The target is phospholipase D from a Chlamydiia bacterium, possibly a single domain of it.

Target sequence: MKLIALLIISAFLSAAEVQTYMSPSENVEKALVDAIQNEKKGIKVAIYTFTNKRIAKALVDAKNRGVAVEVLVDPFSVKLGGAVSTLLDADVPVYVYIPEGKNCWTSILHHKFCLFEEMKGVWTGSYNFTYKAENSNSENAVLITGDEAGYQKFDNEFNTLKSNRTEVVTKKEKTPTIKGND

Starting binder sequence: SDDDDAEGEKNLAVAEEMIREMLAAGVDLSEPLDALEDALGLNPKQQKKFDKMLARVKAEHAAEQQ

This is the structural model for those sequences.
């Protein structure tokens, strides 16, 4: 009786649900960290600027729990280093976007999304993983669940970028130098 | 901890190199500068250093275009 009722309710509640967050008035960082802490299967991140150490630590902790974690970043985040270094030190796979043309300024990975495999969740919005996005800039983020088609579209985007438009970031010496055409 | 001073100095040096690359590539700086300052998260002291560096780099680039 109760199990059948839960299955029926779950079937009716499979319609999309949207949770909304606004910075700086709300703690968007905590909402994202909580979503990362609750995921048990896989997390995919595509992010333009990533300097927030608490979010990086949450991803490392997820990997240490056995969650499959993969991160795509723009060259911006590799050049600035800190959060990417934390991920690389923990053997979290990091892939860097390859711009069209001769330098890293001709096109950018401007996405700001996370995919949560178990909940089929899509986190997206204007919120970069930075101190200013949490504390100073007016940003939005949403967590969308129950939209299988939407989740699949974001997942296809992530996989296409990873396969066709990125390269693996490797840990160099502990003080990486940005030189040449970067 | 006040690790932000040492990390901030390294980030300012990296930021200068990035700005010089953008100028050399002929990139309109308006959006990239906003993204860079967003990513850096500078305290007020570091922001003053950044503003001085930016003005210096722009002036040097303009002189090279003469």
């Amino acid at each position: 009786m109760k199990l059948i009722a839960l299955l029926i309710i779950s079937a009716f509640l499979s319609a999309a649900e949207v949770q909304t967050y606004m910075s700086p008035s709300e703690n968007v960082e905590k909402a994202l960290v909580d979503a990362i802490q609750n995921e048990k299967k896989g997390i995919k991140v595509a992010i333009y600027t990533f300097t927030n150490k608490r979010i990086a630590k949450a991803l490392v902790d997820a990997k240490n729990r056995g969650v499959a974690v993969e991160v795509l970043v723009d060259p911006f985040s590799v050049k600035l280093g800190g959060a990417v270094s934390t991920l690389l030190d923990a053997d979290v796979p990091v892939y860097v976007y390859i711009p069209e043309g001769k330098n890293c300024w001709t096109s950018i990975l401007h996405h700001k999304f996370c995919l949560f495999e178990e909940m089929k969740g899509v986190w997206t919005g204007s919120y970069n993983f930075t101190y200013k996005a949490e504390n100073s800039n007016s940003e939005n983020a949403v967590l969308i669940t129950g939209d299988e088609a939407g989740y699949q579209k974001f997942d296809n985007e992530f996989n296409t970028l990873k396969s066709n438009r990125t390269e693996v970031v490797t840990k160099k010496e502990k003080t990486p130098t940005i030189k040449g055409n970067d | 901890s006040d690790d932000d001073d040492a990390e901030g100095e390294k980030n300012l040096a990296v930021a200068e190199e990035m700005i010089r690359e953008m100028l050399a590539a002929g990139v309109d700086l308006s959006e990239p500068l906003d993204a860079l300052e967003d990513a850096l998260g500078l305290n007020p002291k570091q922001q003053k250093k950044f503003d001085k560096m930016l003005a210096r780099v722009k002036a040097e680039h303009a002189a090279e275009q003469q």

Every structure and binding outcome described here is a computational prediction, not a measurement.

## Trial 1: Position 25

Ala25, in the binder's first helix, grazes the target's Asn103. What happens on changing alanine 25 to leucine?

Prediction: The change is neutral and is not kept. Leucine rests against Asn103, but nonpolar contact with this polar loop residue seems to offer little.

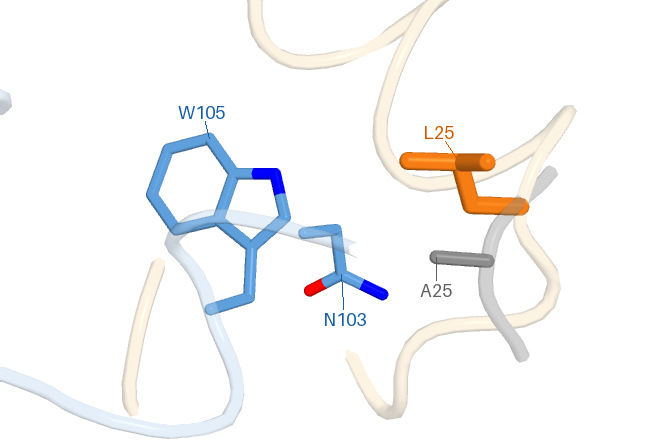
Alanine 25 to leucine near Asn103 and Trp105, with the old side chain gray, the new one orange and target residues blue. Throughout, dashed lines are the polar contacts of just the one model drawn; the text follows the consensus of the predictions, so the two can differ.

## Trial 2: A polar side chain at 25

Does alanine 25 to glutamine, again beside the target's Asn103, make a difference?

Prediction: Predicted binding is essentially unchanged, so alanine stays. Glutamine only brushes the target's Cys104 and Trp105. Binder Glu7 and Asn11 gain hydrogen bonds to the target's backbone, without evident benefit.

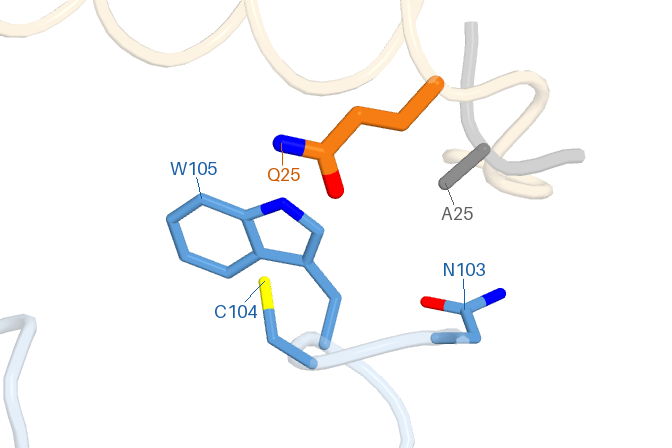
Alanine 25 to glutamine, with the target's Asn103, Cys104 and Trp105.

## Trial 3: Position 36

Leu36, in the second helix, lies against the target's Phe76 and Leu80. How does leucine 36 to alanine fare?

Prediction: It comes out ahead and becomes the best design so far. Alanine hardly reaches either residue, and the binder shifts. Its Glu21 trades a salt bridge with the target's Lys79 for a hydrogen bond to Trp105, while Ala25 meets Trp105 and Glu31 meets His110. Although other contacts are lost, the new placement probably accounts for the gain.

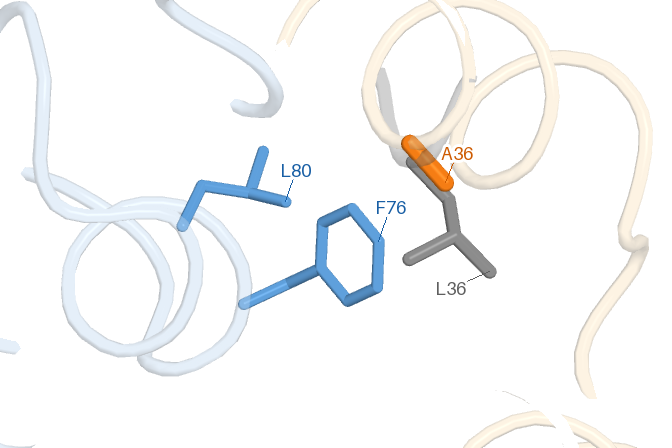
Leucine 36 to alanine by the target's Phe76 and Leu80, with the old binder laid onto the new pose.

## Trial 4: Position 18

Met18, in the first helix, contacts the target's Phe76, Lys79 and Trp105. What does methionine 18 to phenylalanine do?

Prediction: Binding is predicted to stay about the same, and methionine remains. The ring sits against Lys79 and Leu80, apparently exchanging one hydrophobic fit for a comparable one.

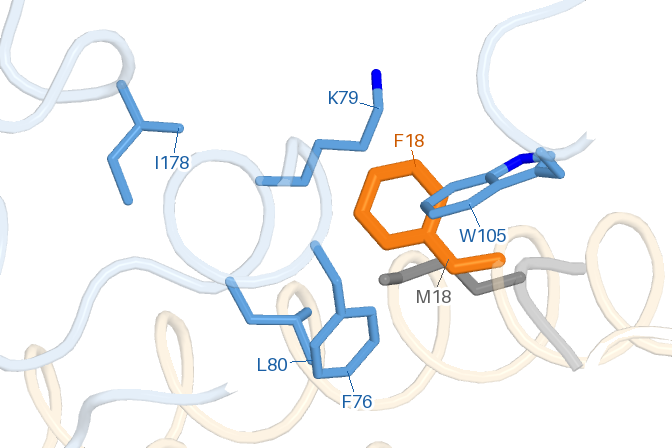
Methionine 18 to phenylalanine among the target's Phe76, Lys79, Leu80 and Trp105.

## Trial 5: Position 38

Asp38, in the second helix, nestles against the target's Thr51 and Tyr131, hydrogen bonding to Thr51 and the Tyr131 backbone. What follows from aspartate 38 to glutamate?

Prediction: The change is strongly deleterious, leaving no reliable binding pose. The charge is the same, so the extra length probably misplaces the carboxylate.

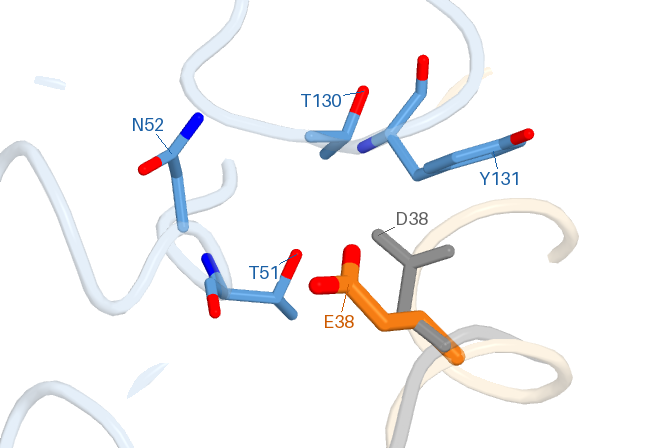
Aspartate 38 to glutamate, laid onto the earlier pose, by the target's Thr51 and Tyr131.

## Trial 6: Position 31

Glu31, in the second helix, lies against the target's Tyr48 and His110, hydrogen bonds to His110 and Asn128, and forms a salt bridge with Lys112. How does glutamate 31 to glutamine compare?

Prediction: It falls far behind, and the binder cannot be placed with confidence. Glutamine is similar in shape but uncharged, suggesting that the pairing with Lys112 matters.

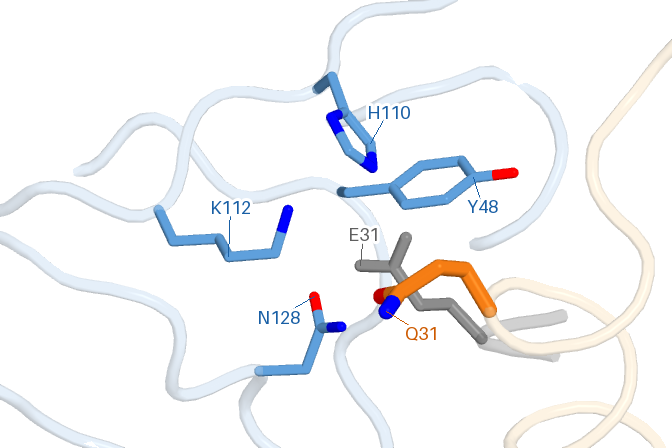
Glutamate 31 to glutamine, laid onto the earlier pose, with the target's Tyr48, His110, Lys112 and Asn128.

## Trial 7: Position 34

Asp34, in the second helix, forms a salt bridge with the target's Lys132 and a hydrogen bond with Asn137. What is the effect of aspartate 34 to glutamate?

Prediction: Predicted binding is reduced, and the pose becomes uncertain. In this design, a longer side chain may struggle to serve both partners.

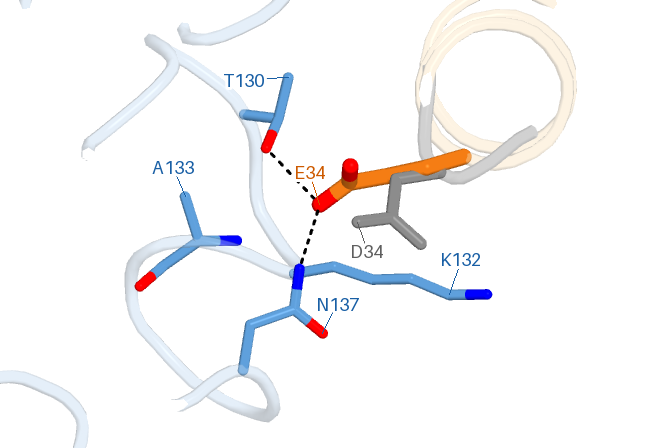
Aspartate 34 to glutamate near the target's Lys132 and Asn137.

## Trial 8: Positions 11, 18 and 27

In the first helix, Asn11 has no lasting target contact, while Met18 touches the target's Phe76, Lys79 and Trp105. Val27, in the loop between helices, also touches Trp105. What comes of combining asparagine 11 to arginine, methionine 18 to phenylalanine and valine 27 to alanine?

Prediction: The combination is beneficial, and all three changes are carried forward. Arg11 skims the target's Lys179, while Phe18 and Ala27 keep their predecessors' partners. These contacts do not explain the gain, and no single change can be credited, though Phe18 alone was neutral.

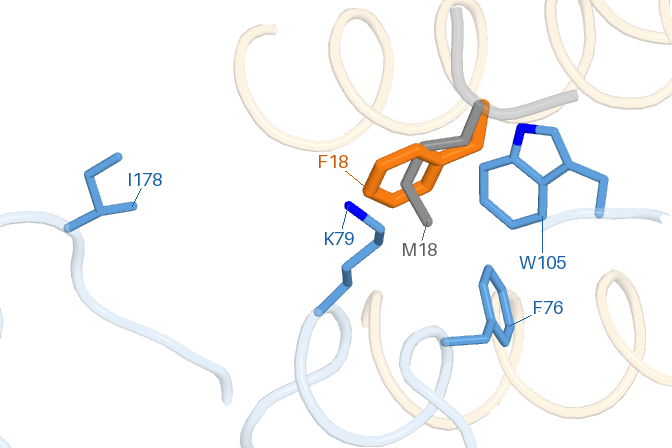
Methionine 18 to phenylalanine with the target's Phe76, Lys79, Trp105 and Ile178.

## Trial 9: An amide at 38

Binder Asp38 still hydrogen bonds to the target's Thr51 and Tyr131 backbone. What about aspartate 38 to asparagine?

Prediction: Predicted binding is sharply reduced, with no dependable pose. Asparagine keeps the length but loses the charge and replaces a hydrogen bond acceptor with a donor. Taken with the glutamate result, this suggests the site needs a short carboxylate.

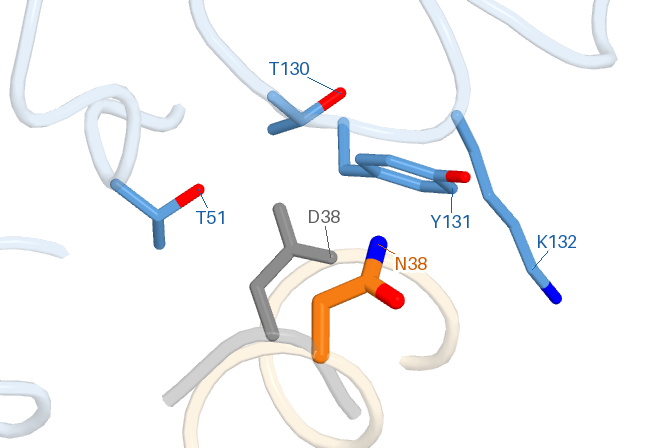
Aspartate 38 to asparagine, laid onto the earlier pose, by the target's Thr51 and Tyr131.

## Trial 10: Positions 22, 34 and 39

First-helix Met22 touches the target's Trp105. In the second helix, Asp34 engages the target's Lys132 and Asn137, and Ala39 rests on Leu80. How do methionine 22 to isoleucine, aspartate 34 to tyrosine and alanine 39 to aspartate fare together?

Prediction: They come out far behind, without a trustworthy pose. Losing the salt bridge or placing a charge beside Leu80 could be responsible, but the effects cannot be separated.

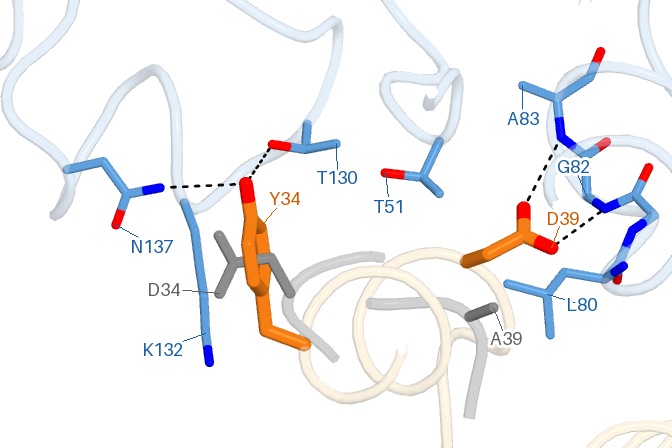
Aspartate 34 to tyrosine and alanine 39 to aspartate, with the target's Leu80, Lys132 and Asn137.

## Trial 11: Position 36 again

Binder Ala36 makes only faint contact with the target's Phe76 and Leu80. What happens with alanine 36 to leucine, restoring the starting residue?

Prediction: Predicted binding is improved, making this the best design so far. Leucine now fits against Phe76 and Ile178, whereas it originally met Phe76 and Leu80. Its bulk probably fills a hydrophobic gap in the shifted pose, so its value seems to depend on the surrounding design.

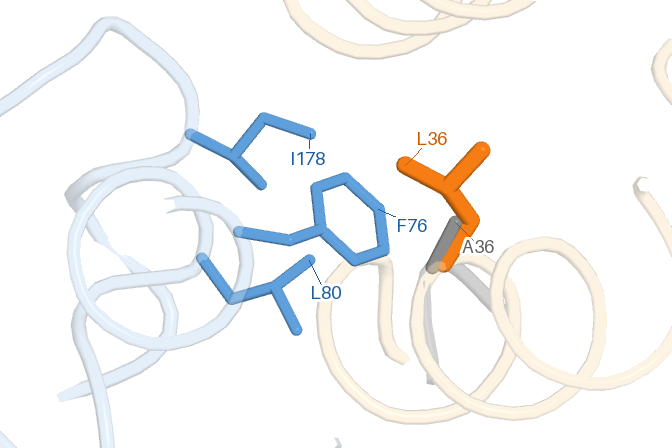
Alanine 36 to leucine with the target's Phe76, Leu80 and Ile178.

## Trial 12: Position 25 again

Binder Ala25 now lies against the target's Trp105. What does alanine 25 to methionine bring?

Prediction: The change is strongly deleterious. Methionine still touches Trp105, so the contacts give no clear cause. Leucine and glutamine were tolerated in the starting pose, and the present one may leave less room.

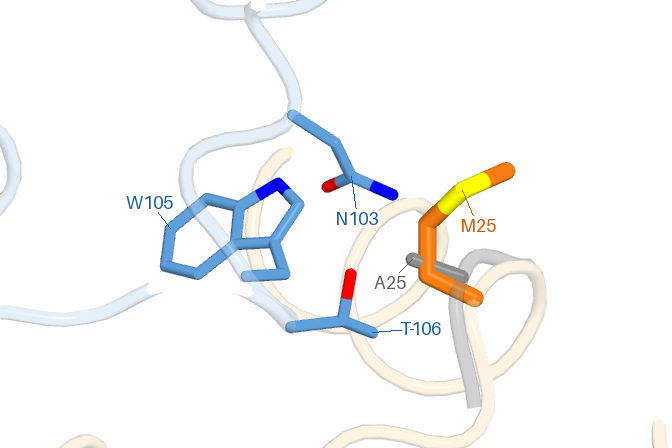
Alanine 25 to methionine near the target's Asn103, Trp105 and Thr106.

## Trial 13: Position 34 again

Binder Asp34 retains its bonds to the target's Lys132 and Asn137. How does aspartate 34 to glutamate fare in the best design so far?

Prediction: This time it is about neutral, and aspartate stays. Glutamate loses the salt bridge but still touches Lys132 and hydrogen bonds to Asn137. The improved interface may absorb a disturbance that the earlier one could not.

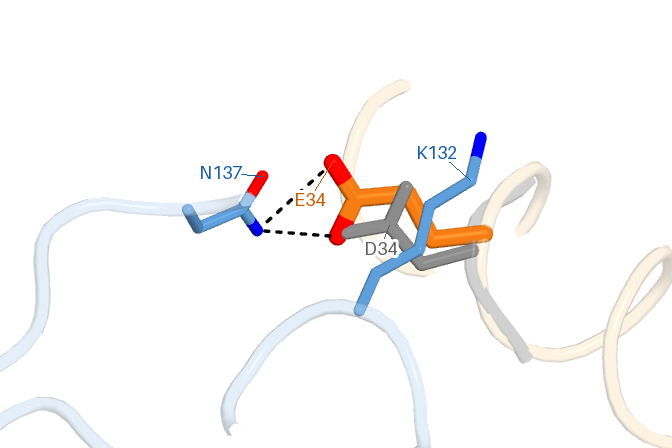
Aspartate 34 to glutamate beside the target's Lys132 and Asn137.

## Trial 14: Positions 18, 25 and 37

Binder Phe18 contacts the target's Lys79, Trp105 and Ile178, Ala25 touches Trp105, and second-helix Glu37 forms a salt bridge with Lys132. What results from phenylalanine 18 to glutamate, alanine 25 to arginine and glutamate 37 to glutamine?

Prediction: Together they greatly reduce predicted binding. Glu18 forms a salt bridge with Lys79, Arg25 lies along Asn103 and Trp105, and Gln37 scarcely reaches Lys132. Binder Pro32 gains contact with Trp105, but Glu21 loses it and Leu36 leaves Phe76. The new salt bridge apparently cannot offset the combined losses.

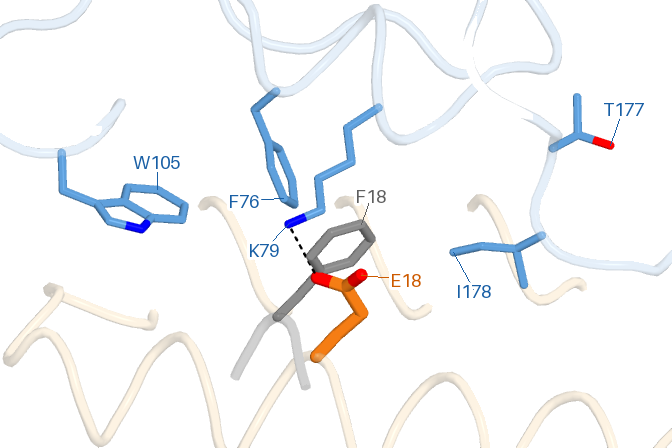
Phenylalanine 18 to glutamate among the target's Phe76, Lys79, Trp105 and Ile178.

## Trial 15: Positions 14, 34 and 39

First-helix Val14 touches the target's Ile178, and Asp34 engages Lys132 and Asn137. Binder Ala39 contacts Leu80 and Ile178, with a backbone hydrogen bond to Asn181. How do valine 14 to threonine, aspartate 34 to valine and alanine 39 to glutamine compare?

Prediction: This set comes out far behind. Thr14 has no persistent contact, Val34 merely leans on Lys132, and Gln39 keeps only Leu80. Lost polar bonds and lost packing around Ile178 may both contribute.

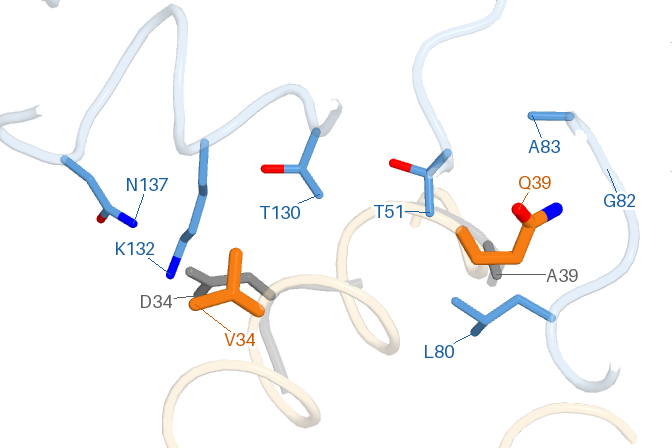
Alanine 39 to glutamine and aspartate 34 to valine, with the target's Leu80, Lys132 and Asn137.

## The resulting design

The best design overall comes from trial 11. It differs from the start by Arg11, Phe18 and Ala27, and its predicted binding is much improved, with a confidently modelled interface.

Final sequence: SDDDDAEGEKRLAVAEEFIREMLAAGADLSEPLDALEDALGLNPKQQKKFDKMLARVKAEHAAEQQ

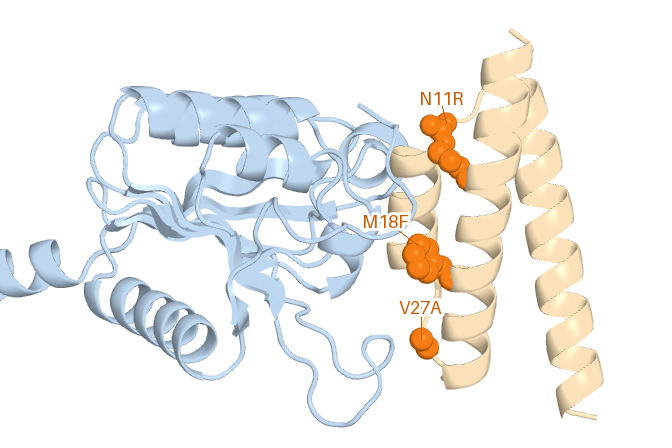
The final complex, with the target pale blue, the binder pale orange and side chains that differ from the start as orange spheres.

The predictions favor precisely placed acids on the binder's second helix: glutamate at 31 for the target's His110, Lys112 and Asn128, and aspartate at 38 for Thr51 and Tyr131. Position 34, facing Lys132 and Asn137, is safest as aspartate, with glutamate tolerated only in the later design. Glu37 also pairs with Lys132, though it was never tested alone.

They also favor nonpolar side chains against the target's Phe76, Leu80, Trp105 and Ile178. The binder supplies Val14, Phe18, Met22 and, in the final pose, Leu36, with small alanines at 25, 27 and 39. The changes to avoid are neutralizing 31 or 38, lengthening 38 and enlarging 25 once it sits against Trp105. Polar replacements at 14, 18 and 39 also look unfavorable, although that evidence comes only from combined changes.